# Substitutions in a minibinder against 7457_t:CDS:1

The target was 7457_t:CDS:1 from Dentiscutata erythropus.

Target sequence: MTTLTFNDRVNTAVSIVTEQYPDAKLYESDAKATGGPTTDPDKINEMTVKFQNVNNSTVIIKEISPGKFGKPELVDAPLLEDVVIQWPMDLSRANQLKEAAGFKEPYTTVNLRNPLGPQKGNPLLIFGNGSSQFVFVDTVTGKVTTGN

Starting minibinder sequence: MTELQRGQAFSILIFLNEMGVNINGLTDEDVIRATAEALKQFSKKKQDRFAEVLRGLYSKELMDIFDRTLGR

Computed backbone of the complex, before any changes:
Amino acid sequence: MTTLTFNDRVNTAVSIVTEQYPDAKLYESDAKATGGPTTDPDKINEMTVKFQNVNNSTVIIKEISPGKFGKPELVDAPLLEDVVIQWPMDLSRANQLKEAAGFKEPYTTVNLRNPLGPQKGNPLLIFGNGSSQFVFVDTVTGKVTTGN
Amino acid sequence: MTELQRGQAFSILIFLNEMGVNINGLTDEDVIRATAEALKQFSKKKQDRFAEVLRGLYSKELMDIFDRTLGR
Repeated sequence: MTTLTFNDRVNTAVSIVTEQYPDAKLYESDAKATGGPTTDPDKINEMTVKFQNVNNSTVIIKEISPGKFGKPELVDAPLLEDVVIQWPMDLSRANQLKEAAGFKEPYTTVNLRNPLGPQKGNPLLIFGNGSSQFVFVDTVTGKVTTGN
Repeated sequence: MTELQRGQAFSILIFLNEMGVNINGLTDEDVIRATAEALKQFSKKKQDRFAEVLRGLYSKELMDIFDRTLGR
């Protein structure tokens, strides 16, 4: 069996959610390192995926084991922006770019989202270590930045 | 805090980072004031969307500060 990539998991979540909620659009994916801080993107699992739905509502789905998701949950509350995430980069490539830019510290979380800023930006893969520092990889340009 | 609220709170921090705010060590009041200040340059529609989300995350007292900072 082939190992599922981060993007394979997100796309699985999209498939499951849109079957039940045809108008739902991908908003955010948040995933955690299995077994603590890691430099190995293949250890980023435990994914939660959020979708902008109609009527100012949100659909949330959680990974219960690698590549398997629980039931979609409809929440009657909005997300901050109505955006569709399109991202041409997988996590392994983002990790390579992050390390090439000199950011080699272990991380515990990865977040895929579209930025909210004053100008339309590209989707980001955001590496977090639990509390203090984030490393941002622009999925289109490959630019790597930090949050300080 | 619910999973939705965690996502909303993270969105606020990333927004502040995009706006050039040092997000390390912010208190809830710091977050509220910085967010309101940053939102001054945005449309009323975007301000209203943020306010709706923030009222679900923060106390009435903090949201009074938010509203006052925006001039409402």

All structures and outcomes described here were predicted by computation, and none was measured in an experiment.

(1) The L4Y+F42D+K46Q+E52H variant was predicted to bind about as well as the starting design. On the binder's first helix, Y4 traded leucine's contacts with target T58 and L79 for V75 and P78, while D42, in a loop, hardly reached target P118. On the third helix, Q46 gave up lysine's salt bridge to target E81 but hydrogen-bonded to the L80 backbone, and H52 settled against target P78. Gains and losses may have cancelled, and the starting design was kept.

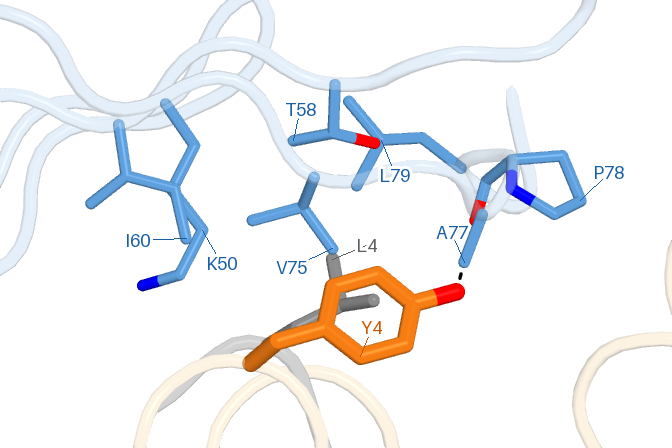
L4Y, with the old side chain in gray, the new one in orange, and target residues including T58, V75, P78 and L79 in blue. Here and below, any dashes link polar atoms that lie close in one sampled model; the text follows the consensus of the predictions, so the two can differ.

(2) With R49K+F50L, the binder's predicted grip on the target loosened. R49, on the third helix, had hydrogen-bonded to the backbone of target L79 and L80 and formed a salt bridge with D82. Lysine kept the charge but only grazed this loop, suggesting that arginine's reach and branched tip mattered. L50 still rested on target L80 as phenylalanine had, though it may have shared in the loss.

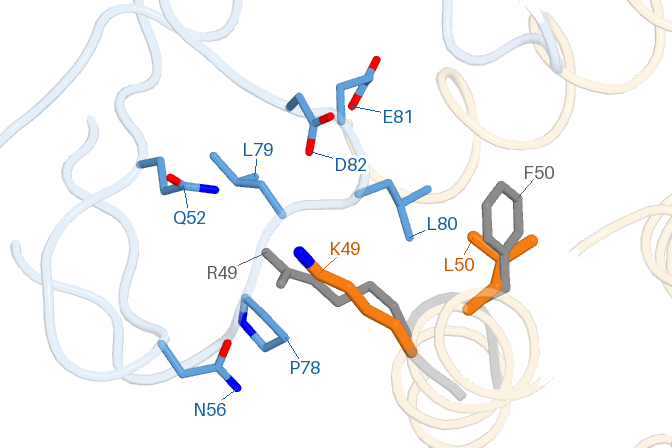
R49K+F50L beside target L79, L80, E81 and D82.

(3) Introducing F50G into the binder decreased its predicted affinity. Phenylalanine had covered target L80, which glycine scarcely touched, and binder N17 also lost contact with target F136. Removing the side chain probably left a hydrophobic surface exposed, and glycine's flexibility may have unsettled the third helix as well.

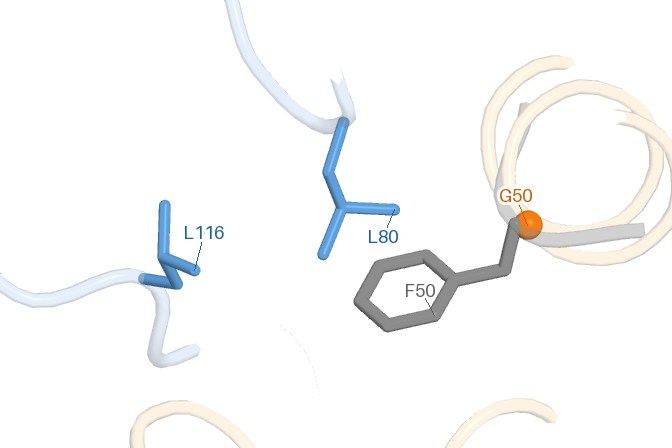
F50G with target L80 and L116.

(4) The S11D+R49F variant was expected to bind less avidly than the starting design. S11, on the first helix, had hydrogen-bonded to target Y27 and R113. Aspartate kept the Y27 bond and made a salt bridge with R113, but brought its negative charge close to target E28. F49 lay against target L79 and L80 without arginine's hydrogen bonds or its pairing with D82. Either the repulsion or the missing polar contacts could explain the result.

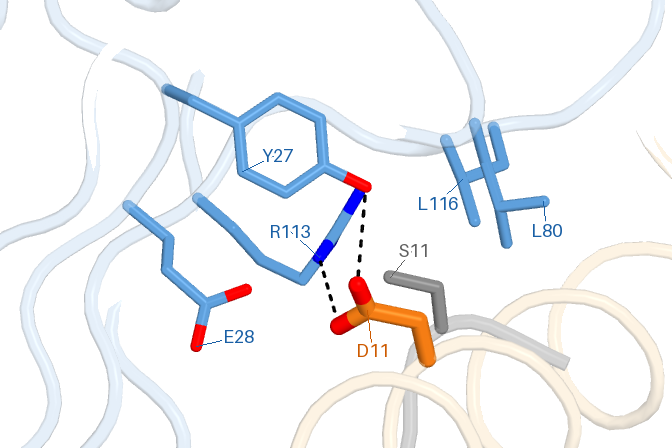
S11D among target Y27, E28, L80 and R113.

(5) The modelled hold of the F10K+E18D variant slackened. The ring of F10, on the first helix, had nestled among target N111, R113, I126 and F134. Lysine retained only F134 from that group, although it found a salt bridge to target D30. Farther along the helix, the shorter D18 fell almost out of reach of target P115 and G117. The new charge pair apparently did not make up for the lost packing.

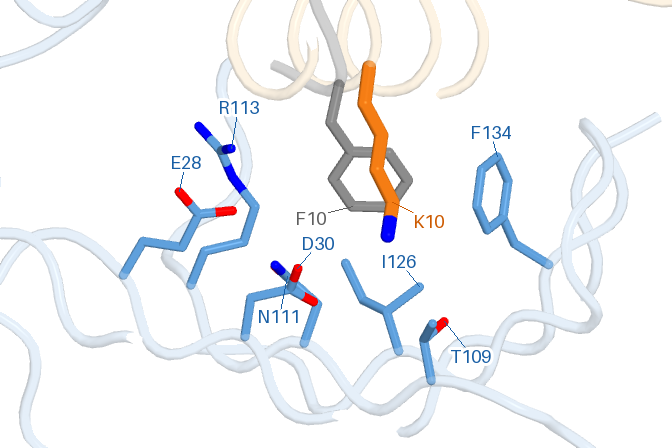
F10K with target D30, N111, R113, I126 and F134.

(6) Introducing F10Y+E18D lowered the computed affinity. Y10 kept a ring against target N111 and F134 but lost R113 and I126. D18 hydrogen-bonded to the backbone of target G117 in place of glutamate's packing on P115 and G117. Because this variant and the previous one shared E18D, neither revealed the cost of changing F10 alone.

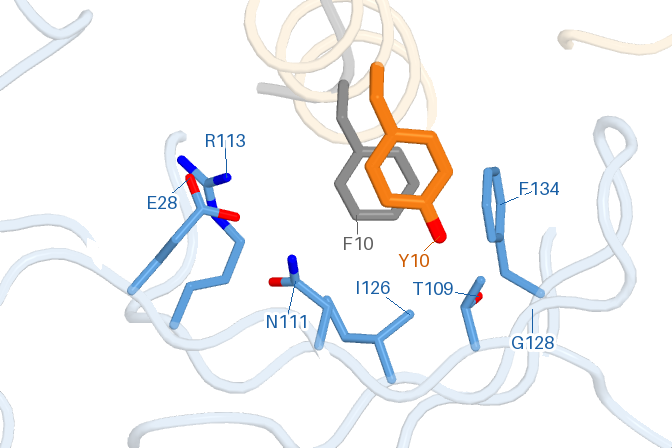
F10Y near target N111, R113, I126 and F134.

(7) The F42L+G56R variant was predicted to bind more avidly than the starting design, and it became the best design so far. L42 preserved the loop's contact with target P118. On the third helix, R56 reached target P78, where glycine had made no lasting contact. Binder E18 also gained a hydrogen bond to the target L116 backbone, while binder E3 lost its salt bridge to target K50. The added reach at position 56 was a plausible cause, but neither substitution was tested alone.

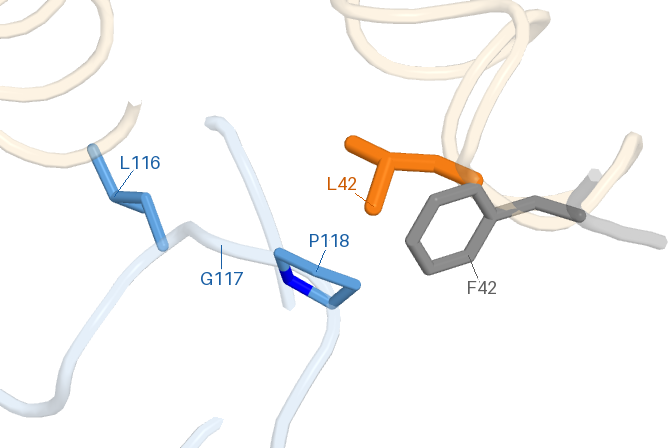
F42L beside target L116, G117 and P118.

(8) With R49S+V53M, the predicted grip loosened relative to the new best design. Serine was too short to maintain arginine's hydrogen bond to the target L79 backbone or its salt bridge with D82. One helical turn away, V53 had fitted against target P78, L79 and L80, whereas methionine found no stable partner. Together, the substitutions seemed to weaken the third helix's attachment to this loop.

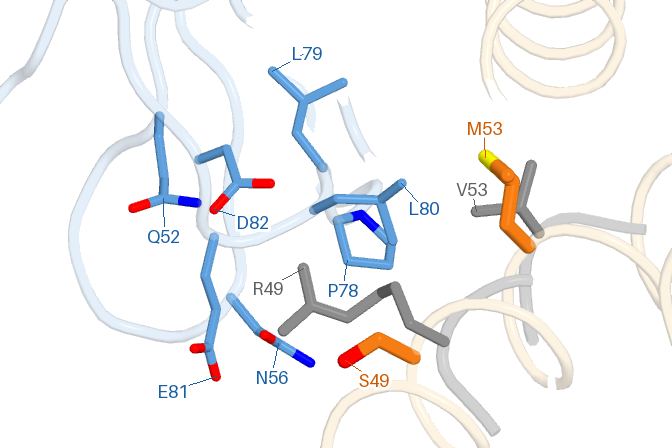
R49S+V53M along target P78, L79, L80 and D82.

(9) Introducing N17S increased the predicted affinity, and the substitution was carried forward. On the first helix, asparagine had touched target F134 and G147, while serine touched only F134. Elsewhere, binder L4, F10 and I23 gained contacts with target T58, T109 and S131, respectively, although binder I12 lost target L80. A smaller side chain may have let the surrounding surface seat better.

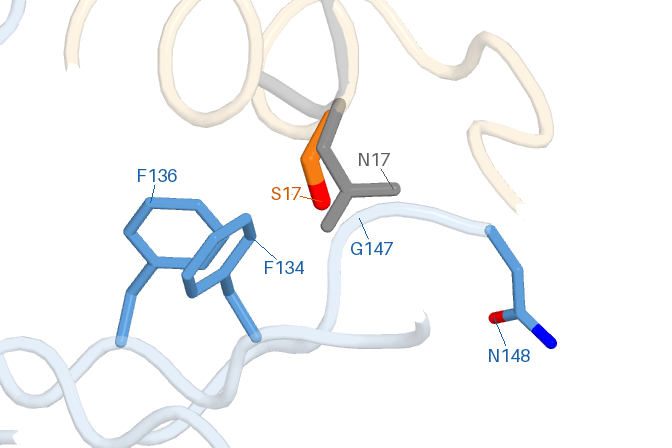
N17S with target F134, F136, G147 and N148.

(10) The R56V variant was expected to bind about as well as the best design so far. Arginine had leaned on target P78 and hydrogen-bonded to the D76 backbone, while valine made no persistent contact. The contacts did not explain the tie, which cast doubt on crediting the earlier F42L+G56R gain to arginine's reach. R56 stayed in the design.

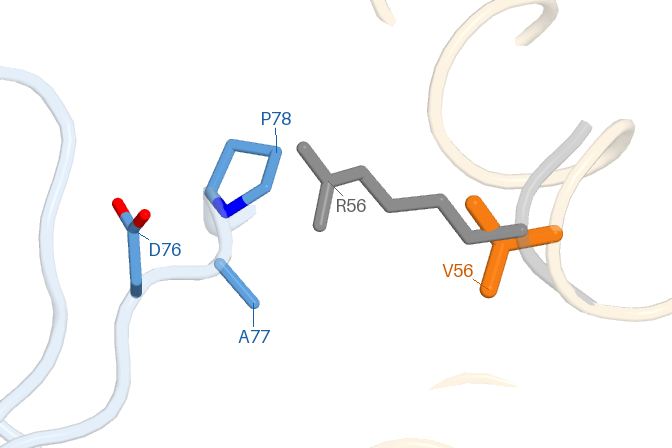
R56V next to target D76, A77 and P78.

(11) The computed grip of the Q8Y+S17Y variant weakened. Y8, on the first helix, preserved glutamine's hydrogen bond to the target P78 backbone. Y17 spread beyond target F134 to Q133, F136, T146 and G147, hydrogen-bonding to T146. However, binder L4, I14 and I23 lost their respective contacts with target T58, N111 and S131. The bulky rings may have disturbed the wider fit even as local contact grew.

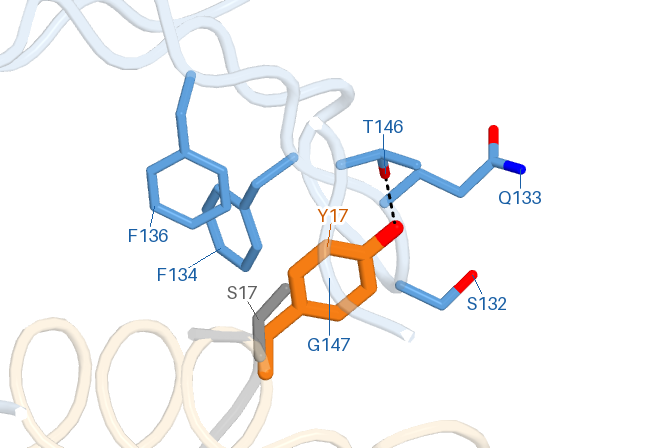
S17Y among target Q133, F134, F136, T146 and G147.

(12) Introducing Q8N+K46R raised the predicted affinity, and both substitutions joined the best design so far. N8 held the same hydrogen bond to the target P78 backbone as glutamine. K46 had bonded to the backbone of target G117, and arginine added the L116 backbone and a salt bridge with D82. This link between two target loops was the likelier source of the gain, though it was not isolated.

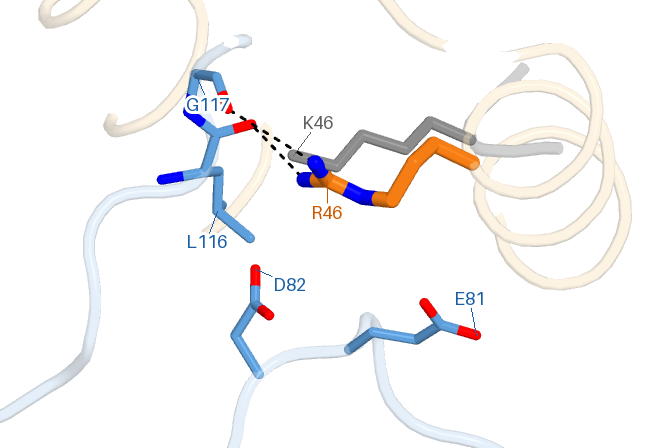
K46R with target E81, D82, L116 and G117.

(13) The E3A+F10S variant was predicted to bind far less avidly than the best design so far. Near the start of the first helix, alanine removed the salt bridge from E3 to target K62. Serine removed the ring that F10 had laid against target F134. Neither replacement engaged the target steadily, so the drop probably reflected losing electrostatic and aromatic contacts together.

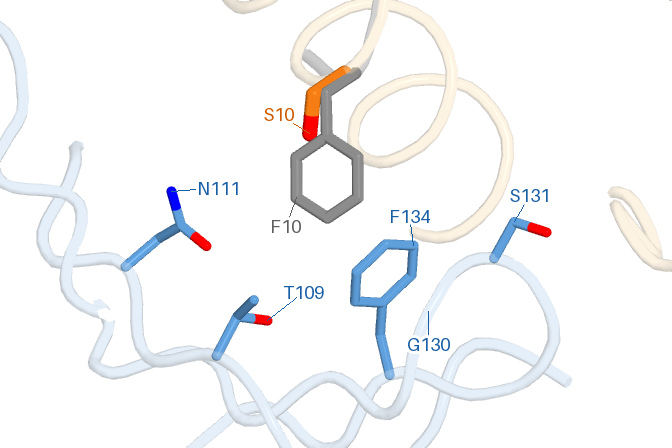
F10S near target T109, N111 and F134.

(14) With I14V+R56A, the modelled grip loosened sharply. I14, on the first helix, had rested on target F134 and F136, and valine touched these as well as R113 and I126. A56 lost arginine's contacts with target A77 and P78. The earlier tolerance of R56V pointed suspicion at the smaller side chain at position 14, but the contacts did not account for so large a drop.

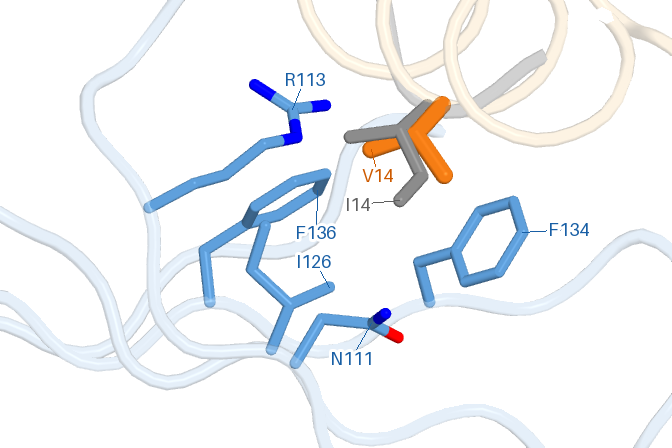
I14V among target R113, I126, F134 and F136.

(15) Introducing E3A+E18D decreased the expected affinity. A3 again gave up the salt bridge to target K62. E18 had lain against target P115, L116 and F136 and hydrogen-bonded to the L116 and G117 backbone, whereas aspartate retained only F136. Every variant containing E18D had fared worse, suggesting that glutamate's length mattered, although another substitution always accompanied it.

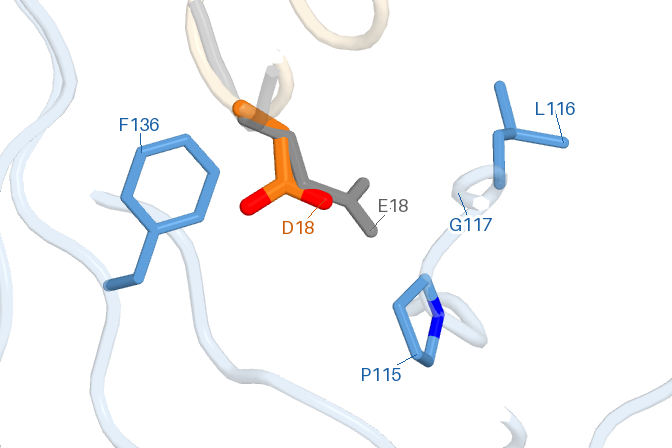
E18D beside target P115, L116, G117 and F136.

(16) The I14S+V31Q variant was predicted to bind much less avidly than the best design so far. S14 hydrogen-bonded to target R113 and still touched F134, but lost F136. Binder position 31, on the second helix, had no regular target contact before or after. A small polar residue probably suited the hydrophobic patch poorly, though Q31 might also have affected the binder's own fold.

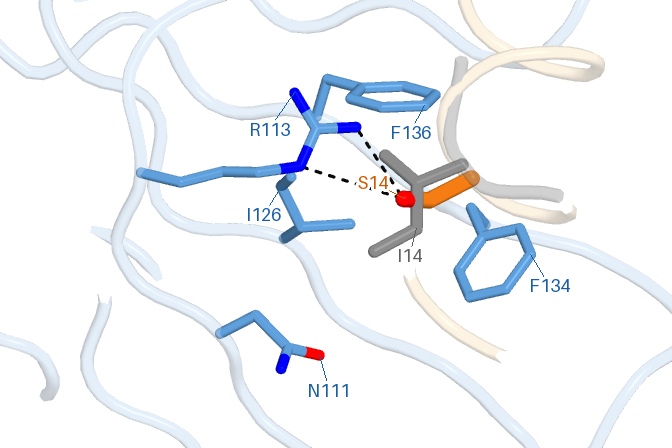
I14S with target R113, I126, F134 and F136.

(17) The predicted hold of the F15I+S17R+N22H+R56Y variant weakened greatly. I15 kept the contact with target L116, Y56 kept those with target A77 and P78, and H22, in a loop, lost a glancing touch on target N148. R17 added hydrogen bonds to target N148 and the S132 backbone, while binder I23 lost target F134 and binder L4 lost target I60. Bulk at position 17 may again have disturbed the fit, but no single substitution could be blamed.

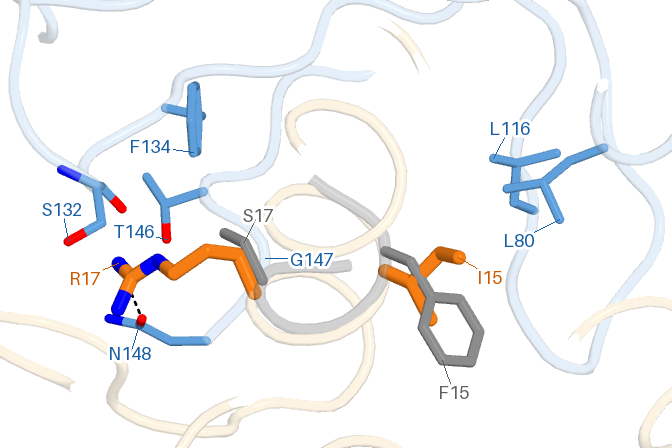
S17R and F15I with target L116, S132, F134 and N148.

(18) Introducing S11N+R46K reduced the computed affinity. N11 kept serine's hydrogen bond to target R113 and added another to E28. K46 still bonded to the target G117 backbone but surrendered arginine's links to L116 and D82. The reversal supported a preference for arginine at position 46, although a cost from the larger N11 could not be excluded.

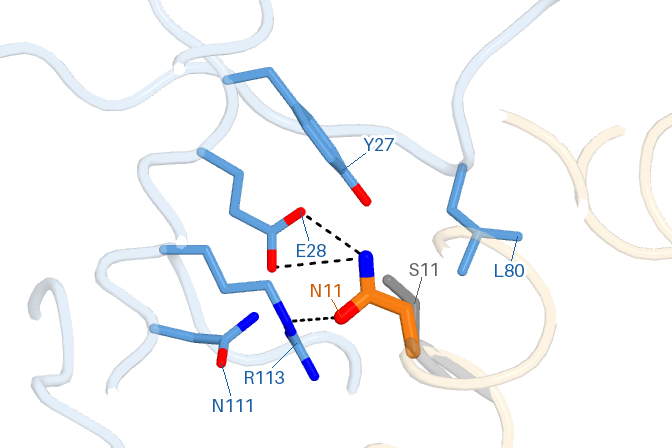
S11N near target Y27, E28 and R113.

(19) The N24R+F50R+L57I+K60P variant was expected to bind more avidly than the best design so far, and it was adopted. R50 preserved phenylalanine's packing on target L80 and L116 while adding a salt bridge to E81 and a hydrogen bond to the L116 backbone. R24, in a loop, made fuller contact with target S132, and binder positions 57 and 60 remained off the interface. Arginine's nonpolar stem and charged tip seemed well suited to position 50, though the gain belonged to the whole set.

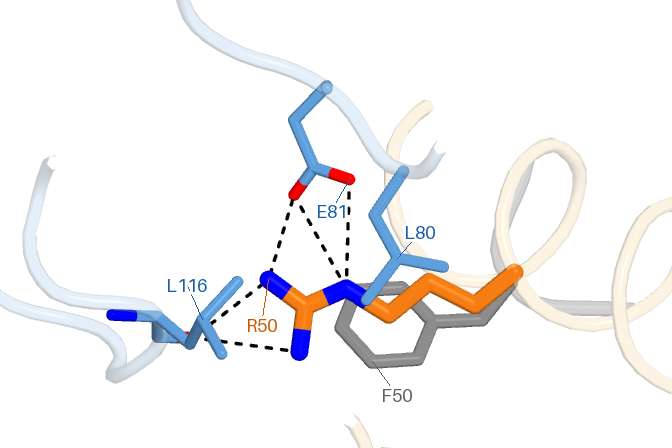
F50R with target L80, E81 and L116.

The best design overall carried Q8N+N17S+N24R+F42L+K46R+F50R+G56R+L57I+K60P. It was predicted to bind far better than the starting design, and its interface was modelled with confidence.

Final sequence: MTELQRGNAFSILIFLSEMGVNIRGLTDEDVIRATAEALKQLSKKRQDRRAEVLRRIYSPELMDIFDRTLGR

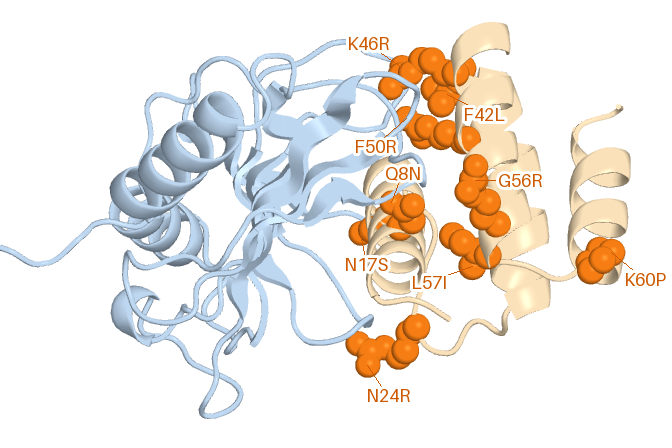
The final complex, with the target in pale blue, the binder in pale orange, and side chains that differ from the start as orange spheres.

The predictions favored a first helix that laid hydrophobic side chains on the target's strands: L4 near target T58, I60 and V75, F10 against target F134, and I14 over target I126, F134 and F136. Polar residues supported these, with E3 pairing with target K62, N8 bonding to the target P78 backbone, S11 to target R113, and the long E18 to the backbone of target L116 and G117. Binder position 17 did best with a small serine.

Along the third helix, the predictions favored arginines at positions 46, 49 and 50, where the target offered loop backbone to bond with and the acidic pair E81 and D82. Binder V53 supplied compact packing on target P78 and L80, and L42, in the preceding loop, covered target P118. Position 56 appeared less demanding, accepting valine about as readily as arginine.

The changes to avoid, mostly inferred from combined substitutions, were shrinking binder F10, I14 or E18, replacing R49, stripping the side chain from position 50, placing an acid near target E28, and crowding position 17. Extra contacts did not reliably improve predicted binding, and the favored designs generally preserved the main hydrophobic packing while adding polar links around it.